The target is the ribosomal silencing factor RsfS from a Bacteroidales bacterium.

Target sequence: MAKRIRKDKKTAQELLNIIIEAADEKKAQNIVALDLTPFETRVCDYFVICHADTTIQIESIVENIQVKTKKELNDAPFSVEGKQNSYWVILDYVNIVVHVMQTQAREYYELEKLWADAAIVKPKNVV

Starting nanobody, numbered sequentially along the chain: QVQLQESGGGLVQAGGSLRLSCAASGNISLSYVMGWYRQAPGKEREFVAAIIRDGLAGYADSVKGRFTISRDNAKNTVYLQMNSLKPEDTAVYYCASMNYGYWGQGTQVTVSS

All structures and binding effects described here are model predictions, and none is an experimental finding.

Following Y32H in the binder's CDR1, the target is predicted to be bound less well than by the baseline, which is the starting nanobody. The tyrosine lies against I90, V97 and H99 on the target's strands, while its backbone hydrogen-bonds to target E81. With histidine there is no reliable pose to inspect, but a smaller, more polar ring probably covers this largely hydrophobic patch poorly.

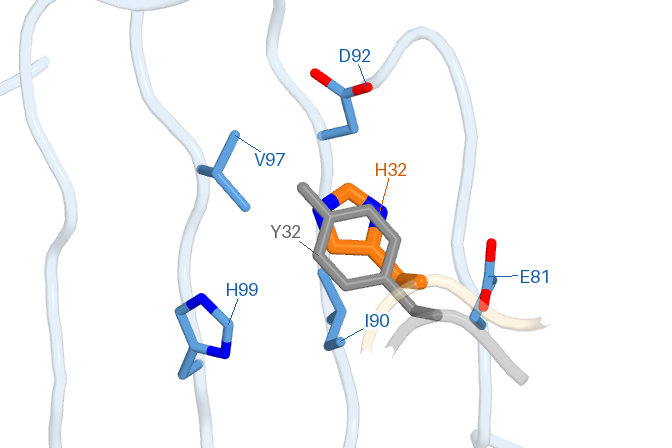
Y32H, with the old side chain in gray, the new one in orange, and target E81, I90, D92, V97 and H99 in blue. These views use one predicted model apiece and draw its polar contacts as dashes; a bond that most other predictions lack is treated as absent in the text.

S31I, next door in CDR1, takes predicted binding down from the baseline. The serine only grazes target E81, and the isoleucine variant has no dependable placement. Such a light contact explains little, though a branched hydrophobe may sit badly beside a carboxylate.

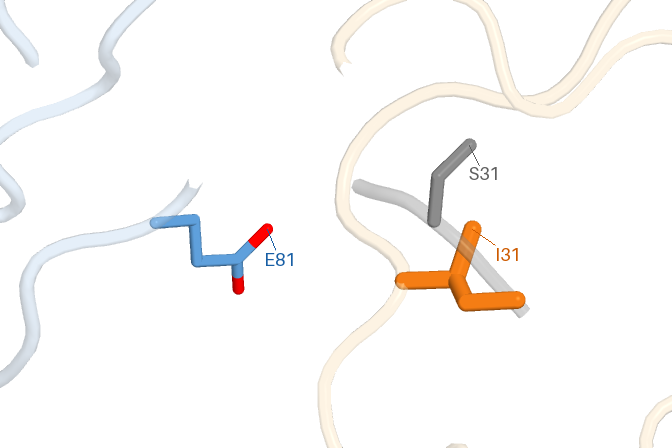
S31I beside target E81.

By the model's reckoning, the variant combining S31L with L56E in CDR2 is a far weaker binder than the baseline. Binder S31 is peripheral, but L56 nestles against target V43, F47 and W115. The variant's pose is uncertain. Burying a charge among those side chains should be costly, although the replacement at 31 may contribute too.

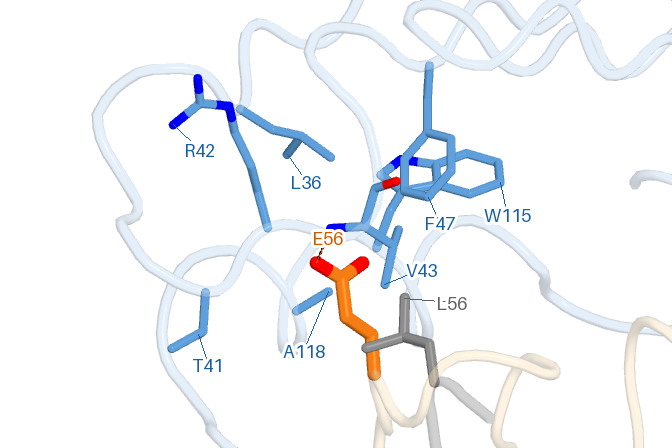
L56E among target residues including V43, F47 and W115.

D54E in CDR2 with S97G in CDR3 is expected to leave the nanobody less able to bind the target. Binder D54 forms a salt bridge with target R4 and rests on V43, while S97 has no persistent partner. No convincing complex emerges. The longer acid could misplace the charge, or glycine could loosen the base of CDR3; the pair does not tell us which.

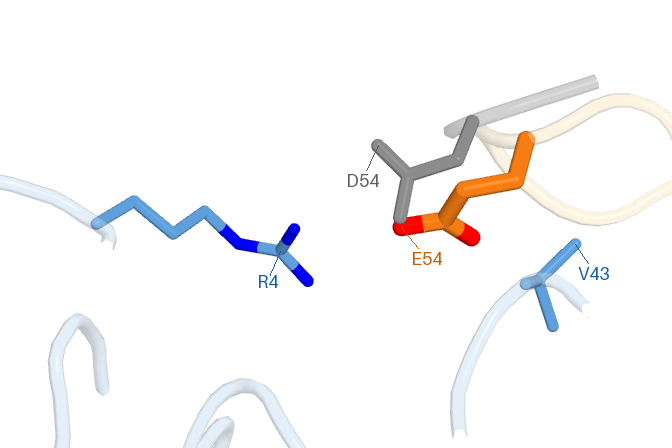
D54E with target R4 and V43.

As a variant of the baseline, Y100P in CDR3 is a weaker binder in the prediction. The tyrosine lies over target E81 and G82 and hydrogen-bonds to the G82 backbone. The proline variant cannot be placed with confidence. Proline has neither the aromatic face nor a hydrogen-bond donor, and it constrains the loop, any of which could matter.

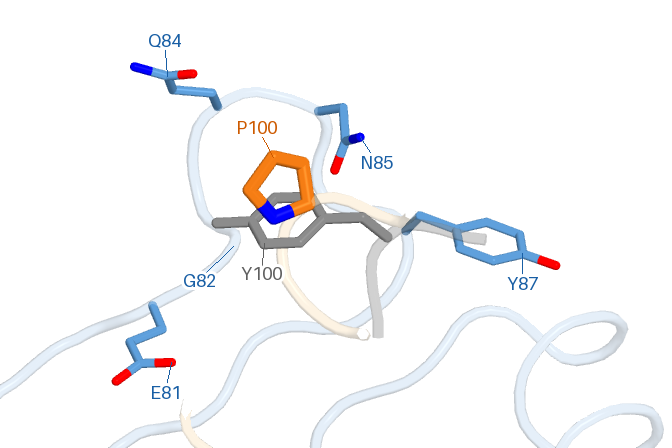
Y100P near target E81, G82, Q84, N85 and Y87.

After L30I in CDR1 and G101R in CDR3, the nanobody is predicted to bind about as before. Position 30 gives up a faint touch on target E81. Where the glycine skims target Y87 and Y109, the arginine settles on Y87, and binder K64 picks up a salt bridge to target D117. However, binder A50, M98 and W103 lose their packing on target L114, W88 and Y108, respectively. Gains and losses seem to cancel, and neither replacement is kept.

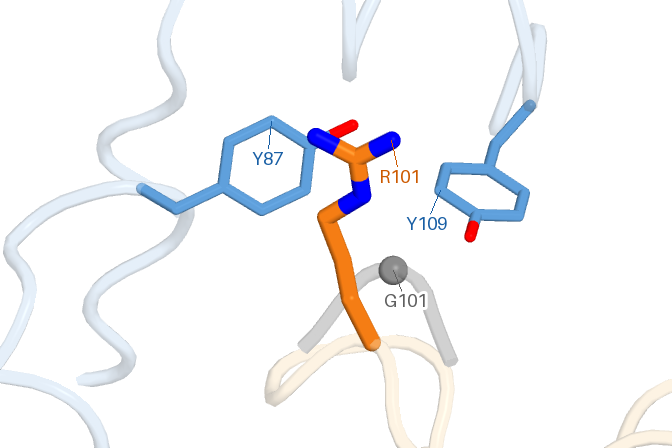
G101R with target Y87 and Y109.

Following N99G in CDR3, we expect the target to be held more weakly than by the baseline. The asparagine hydrogen-bonds to target E81 while fitting against W88 and I90. Glycine retains only a glancing contact with W88, so the loss plausibly reflects both polar and packing roles.

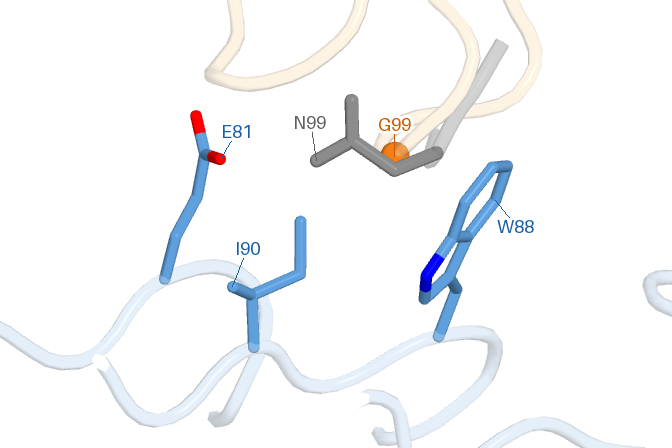
N99G with target E81, W88 and I90.

With S31R and M98W on the binder, computed binding is sharply down against the baseline. M98, in CDR3, fits against target W88 and Y109, with a backbone hydrogen bond to the latter. The variant has no trustworthy pose. A rigid indole may be too large for the methionine's space, and an arginine near target E81, whatever its own effect, does not rescue the pair.

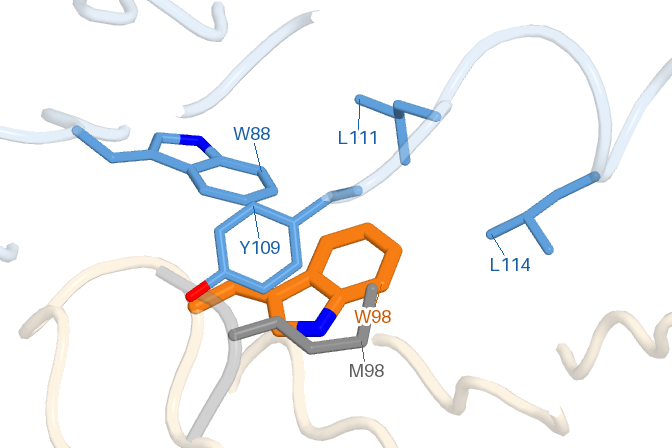
M98W with target W88, Y109, L111 and L114.

The model rates the CDR2 variant I52P with R53T a much weaker binder than the baseline. Binder I52 sits on target F47 and W115, and R53 pairs with target D92. The variant finds no settled position. Threonine cannot make that salt bridge and proline may distort the loop, but their costs cannot be separated.

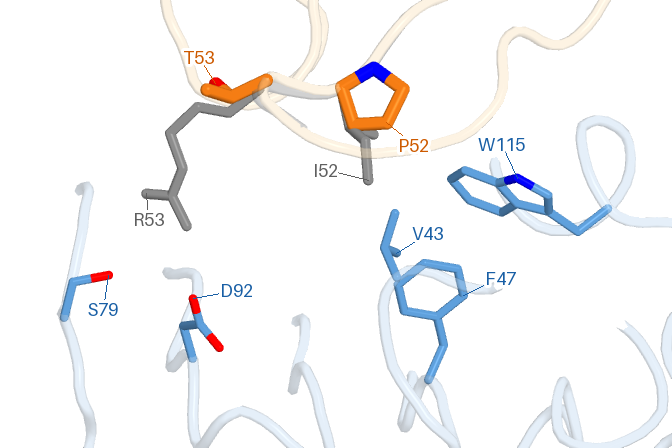
I52P and R53T laid onto the earlier design's pose, with target V43, F47, S79, D92 and W115.

I52K with R53V is predicted to leave the nanobody far less able to bind than the baseline. Again the pose is unresolved. Moving the positive charge back one position presumably puts it against the target's aromatic F47 and W115 while leaving D92 without its partner. Both variants at these positions suggest that the order matters: hydrophobe first, then cation.

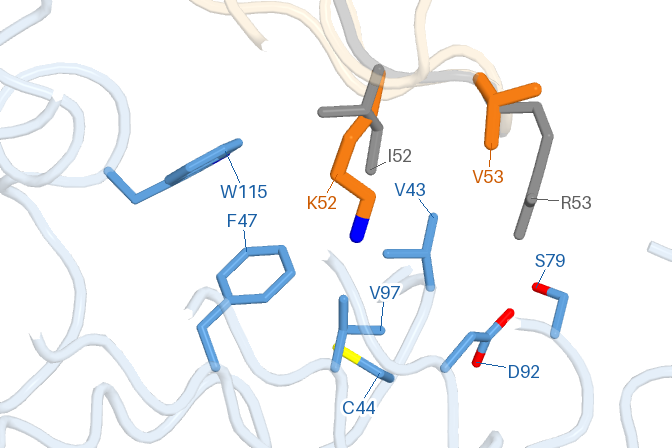
I52K and R53V laid onto the earlier design's pose, with target residues including F47, D92 and W115.

Relative to the baseline, V33I in CDR1 with G58A in CDR2 is predicted to be a far stronger binder. Isoleucine keeps the valine's contact with target W88, and alanine turns the glycine's marginal approach to target L114 into packing on L114 and W115. Binder Y37 gains target Y108, while A50 eases off L114 and L56 leaves target V43 and F47. Each replacement adds just one carbon, probably improving the fit to a hydrophobic surface, though neither can be credited alone. This pair becomes the baseline.

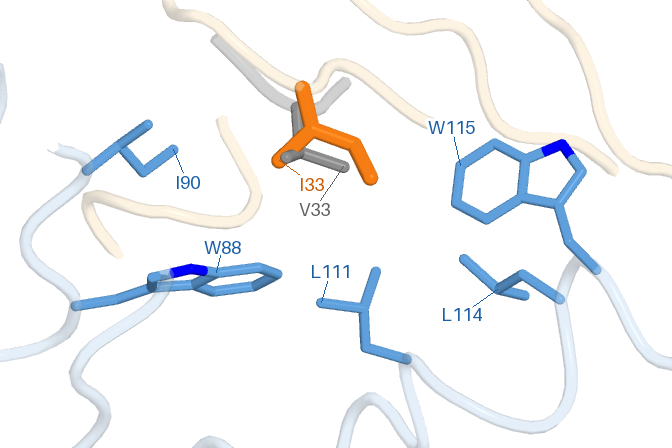
V33I with target W88, I90, L111, L114 and W115.

After M98A and N99G, the binder is expected to bind far more loosely than this new baseline. There, M98 leans on target Y109, and N99 still engages target E81, W88 and I90. Trimming both leaves no credible pose. N99G was already unfavorable alone, and shortening its neighbor probably strips still more from the CDR3 surface.

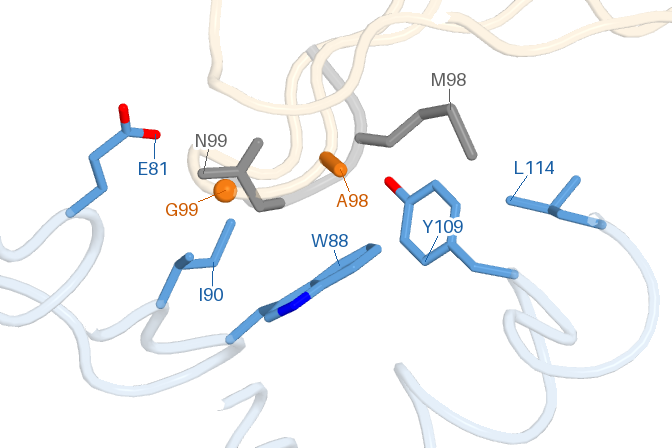
M98A and N99G with target E81, W88, I90, Y109 and L114.

Following S31H, the target is expected to be bound less well than by the baseline. Histidine, like serine, only brushes target E81. Elsewhere, binder I33 gains target W115 and M98 regains W88, while Y100 slips off target G82. These contacts do not clearly explain the decline, but every larger residue tried at 31 so far has come with one.

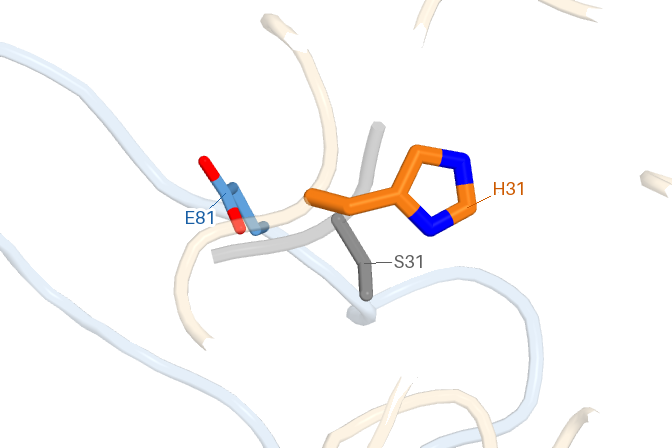
S31H beside target E81.

A58W with Y100L on the binder brings modelled binding down from the baseline. Tryptophan reaches the same target residues as alanine, L114 and W115. Leucine merely skirts target E81, G82 and N85, where the tyrosine lay firmly on E81 and G82. Binder I52 gains target V43, and Y32 loses target H99. Losing the ring at 100 is a plausible cause, consistent with Y100P, but the bulk at 58 may share the blame.

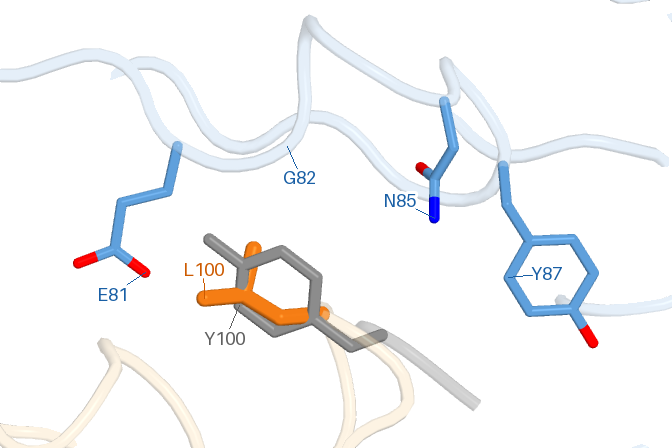
Y100L with target E81, G82, N85 and Y87.

By the model's estimate, the G101I variant is a weaker binder than the baseline. Isoleucine makes real contact with target Y87, and binder Y32 and I33 gain target F47 and W115, respectively. Yet framework W103 comes away from target Y108 and Y109, and Y37 from Y108. The branched side chain appears to buy local packing at the expense of the framework's hold on that helix.

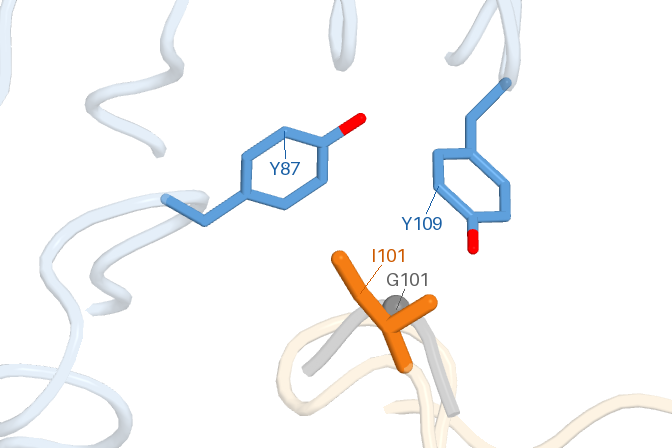
G101I with target Y87 and Y109.

A57H in CDR2 is expected to leave the nanobody about as able to bind as the baseline. Either residue hydrogen-bonds to target W115 through its backbone, which probably explains the tolerance. Binder Y100 adds packing and a hydrogen bond with target Q84, M98 regains target W88, and Y37 loses target Y108, with no clear net benefit. Alanine stays.

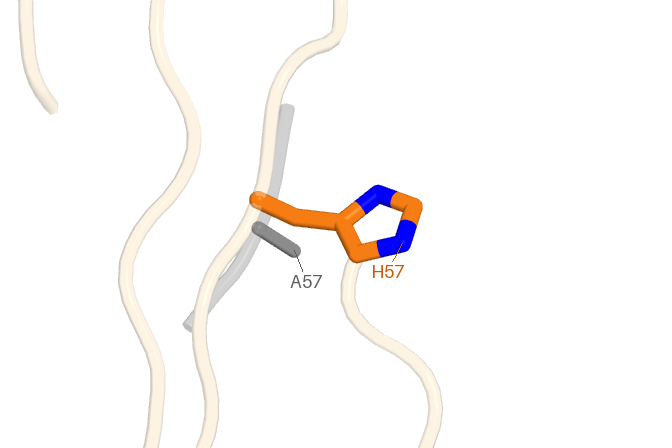
A57H, with no target residue close enough to be drawn.

As a variant of the baseline, Y32R with L56K is computed to be a far weaker binder. Binder Y32 covers target I90 and H99, with its backbone bonded to E81, and L56 rests on target W115. With both charged, the model cannot settle on a complex. Variants with either charge at 56 have now fared badly, always in pairs, which is at least consistent with a preference for a hydrophobe.

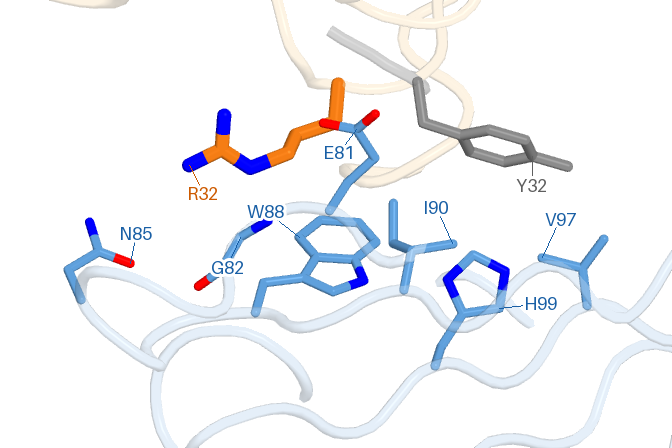
Y32R with target residues including E81, I90, V97 and H99.

After A50I in CDR2 and M98V, the nanobody is predicted to bind more loosely than the baseline. Locally things look fuller: isoleucine reaches target L114 and W115 where alanine hardly meets L114, and valine touches target W88 as well as the methionine's partner, Y109. But binder W103 loses target Y108 and Y109, and Y37 loses Y108. As with G101I, the framework's disengagement may outweigh the new packing.

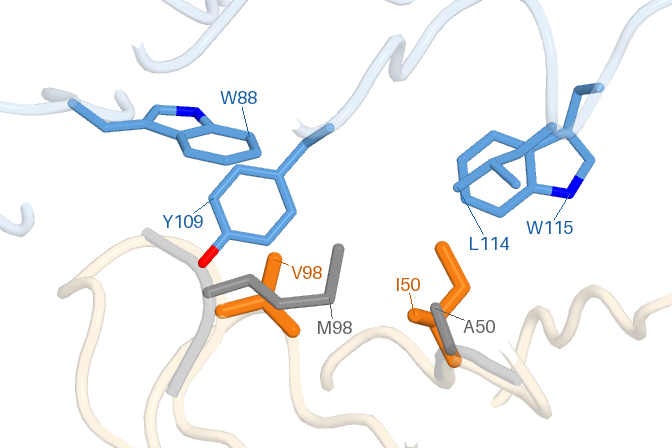
A50I and M98V with target W88, Y109, L114 and W115.

Following G101D, the target is predicted to be bound better than by the baseline. The aspartate fits against target Y87 and Y109, both scarcely reached by glycine, and hydrogen-bonds to Y109. Binder W103 also gains a hydrogen bond to Y109 and M98 regains target W88, although Y37 loses target Y108. Arginine and isoleucine reached Y87 too, so the distinction seems to be a short hydrogen-bond acceptor that engages Y109 without dislodging W103. The replacement is kept.

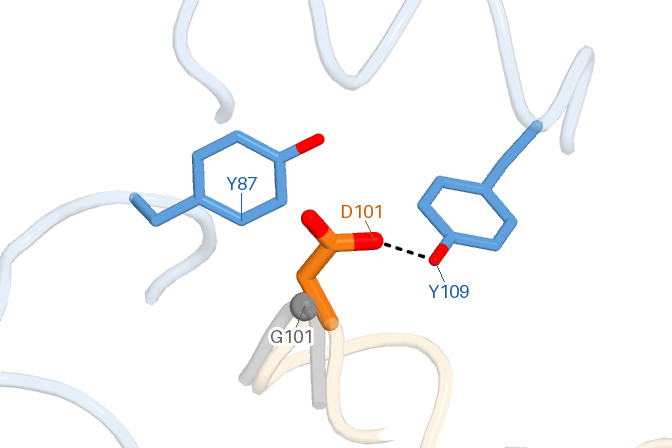
G101D with target Y87 and Y109.

The best design overall carries V33I, G58A and G101D. It has a confidently modelled interface and is predicted to bind far better than the starting nanobody.

Final sequence: QVQLQESGGGLVQAGGSLRLSCAASGNISLSYIMGWYRQAPGKEREFVAAIIRDGLAAYADSVKGRFTISRDNAKNTVYLQMNSLKPEDTAVYYCASMNYDYWGQGTQVTVSS

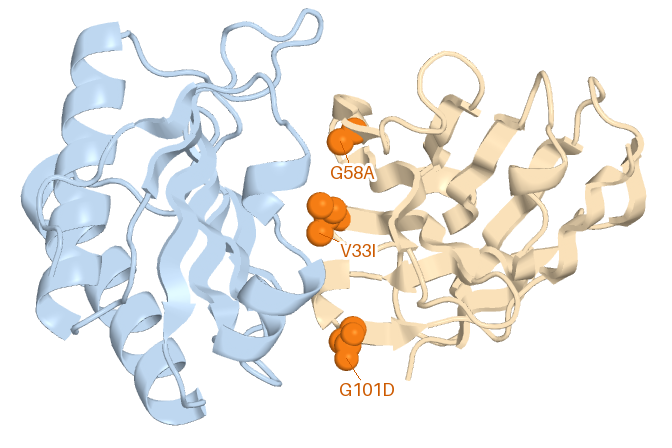
The final complex, with the target in pale blue, the binder in pale orange, and side chains that differ from the start as orange spheres.

For this target, the predictions favor closely fitted hydrophobic packing bordered by well-placed polar groups. On the target's strands, they favor a tyrosine at binder 32 over I90, V97 and H99, an isoleucine at 33 and a flexible methionine at 98 against W88, and an asparagine at 99 bonding to E81. An aromatic at binder 100 suits target E81 and G82. Around target F47, L114 and W115, they favor aliphatic residues at binder 52 and 56 and alanine at 58, with the binder's own F47 on L114. The evidence for 33, 52, 56, 58 and 98 comes only from paired replacements.

Among the charges, binder R53 serves target E81 and D92, and binder D54 serves R4, despite lying near the like-charged D92. At target Y109, the predictions favor aspartate at binder 101, with framework Y37 and W103 kept in contact. They argue against enlarging binder 31, placing charges on the hydrophobic patches, putting glycine at 99 or proline at 100, and adding bulk that lifts W103 off the target's helix.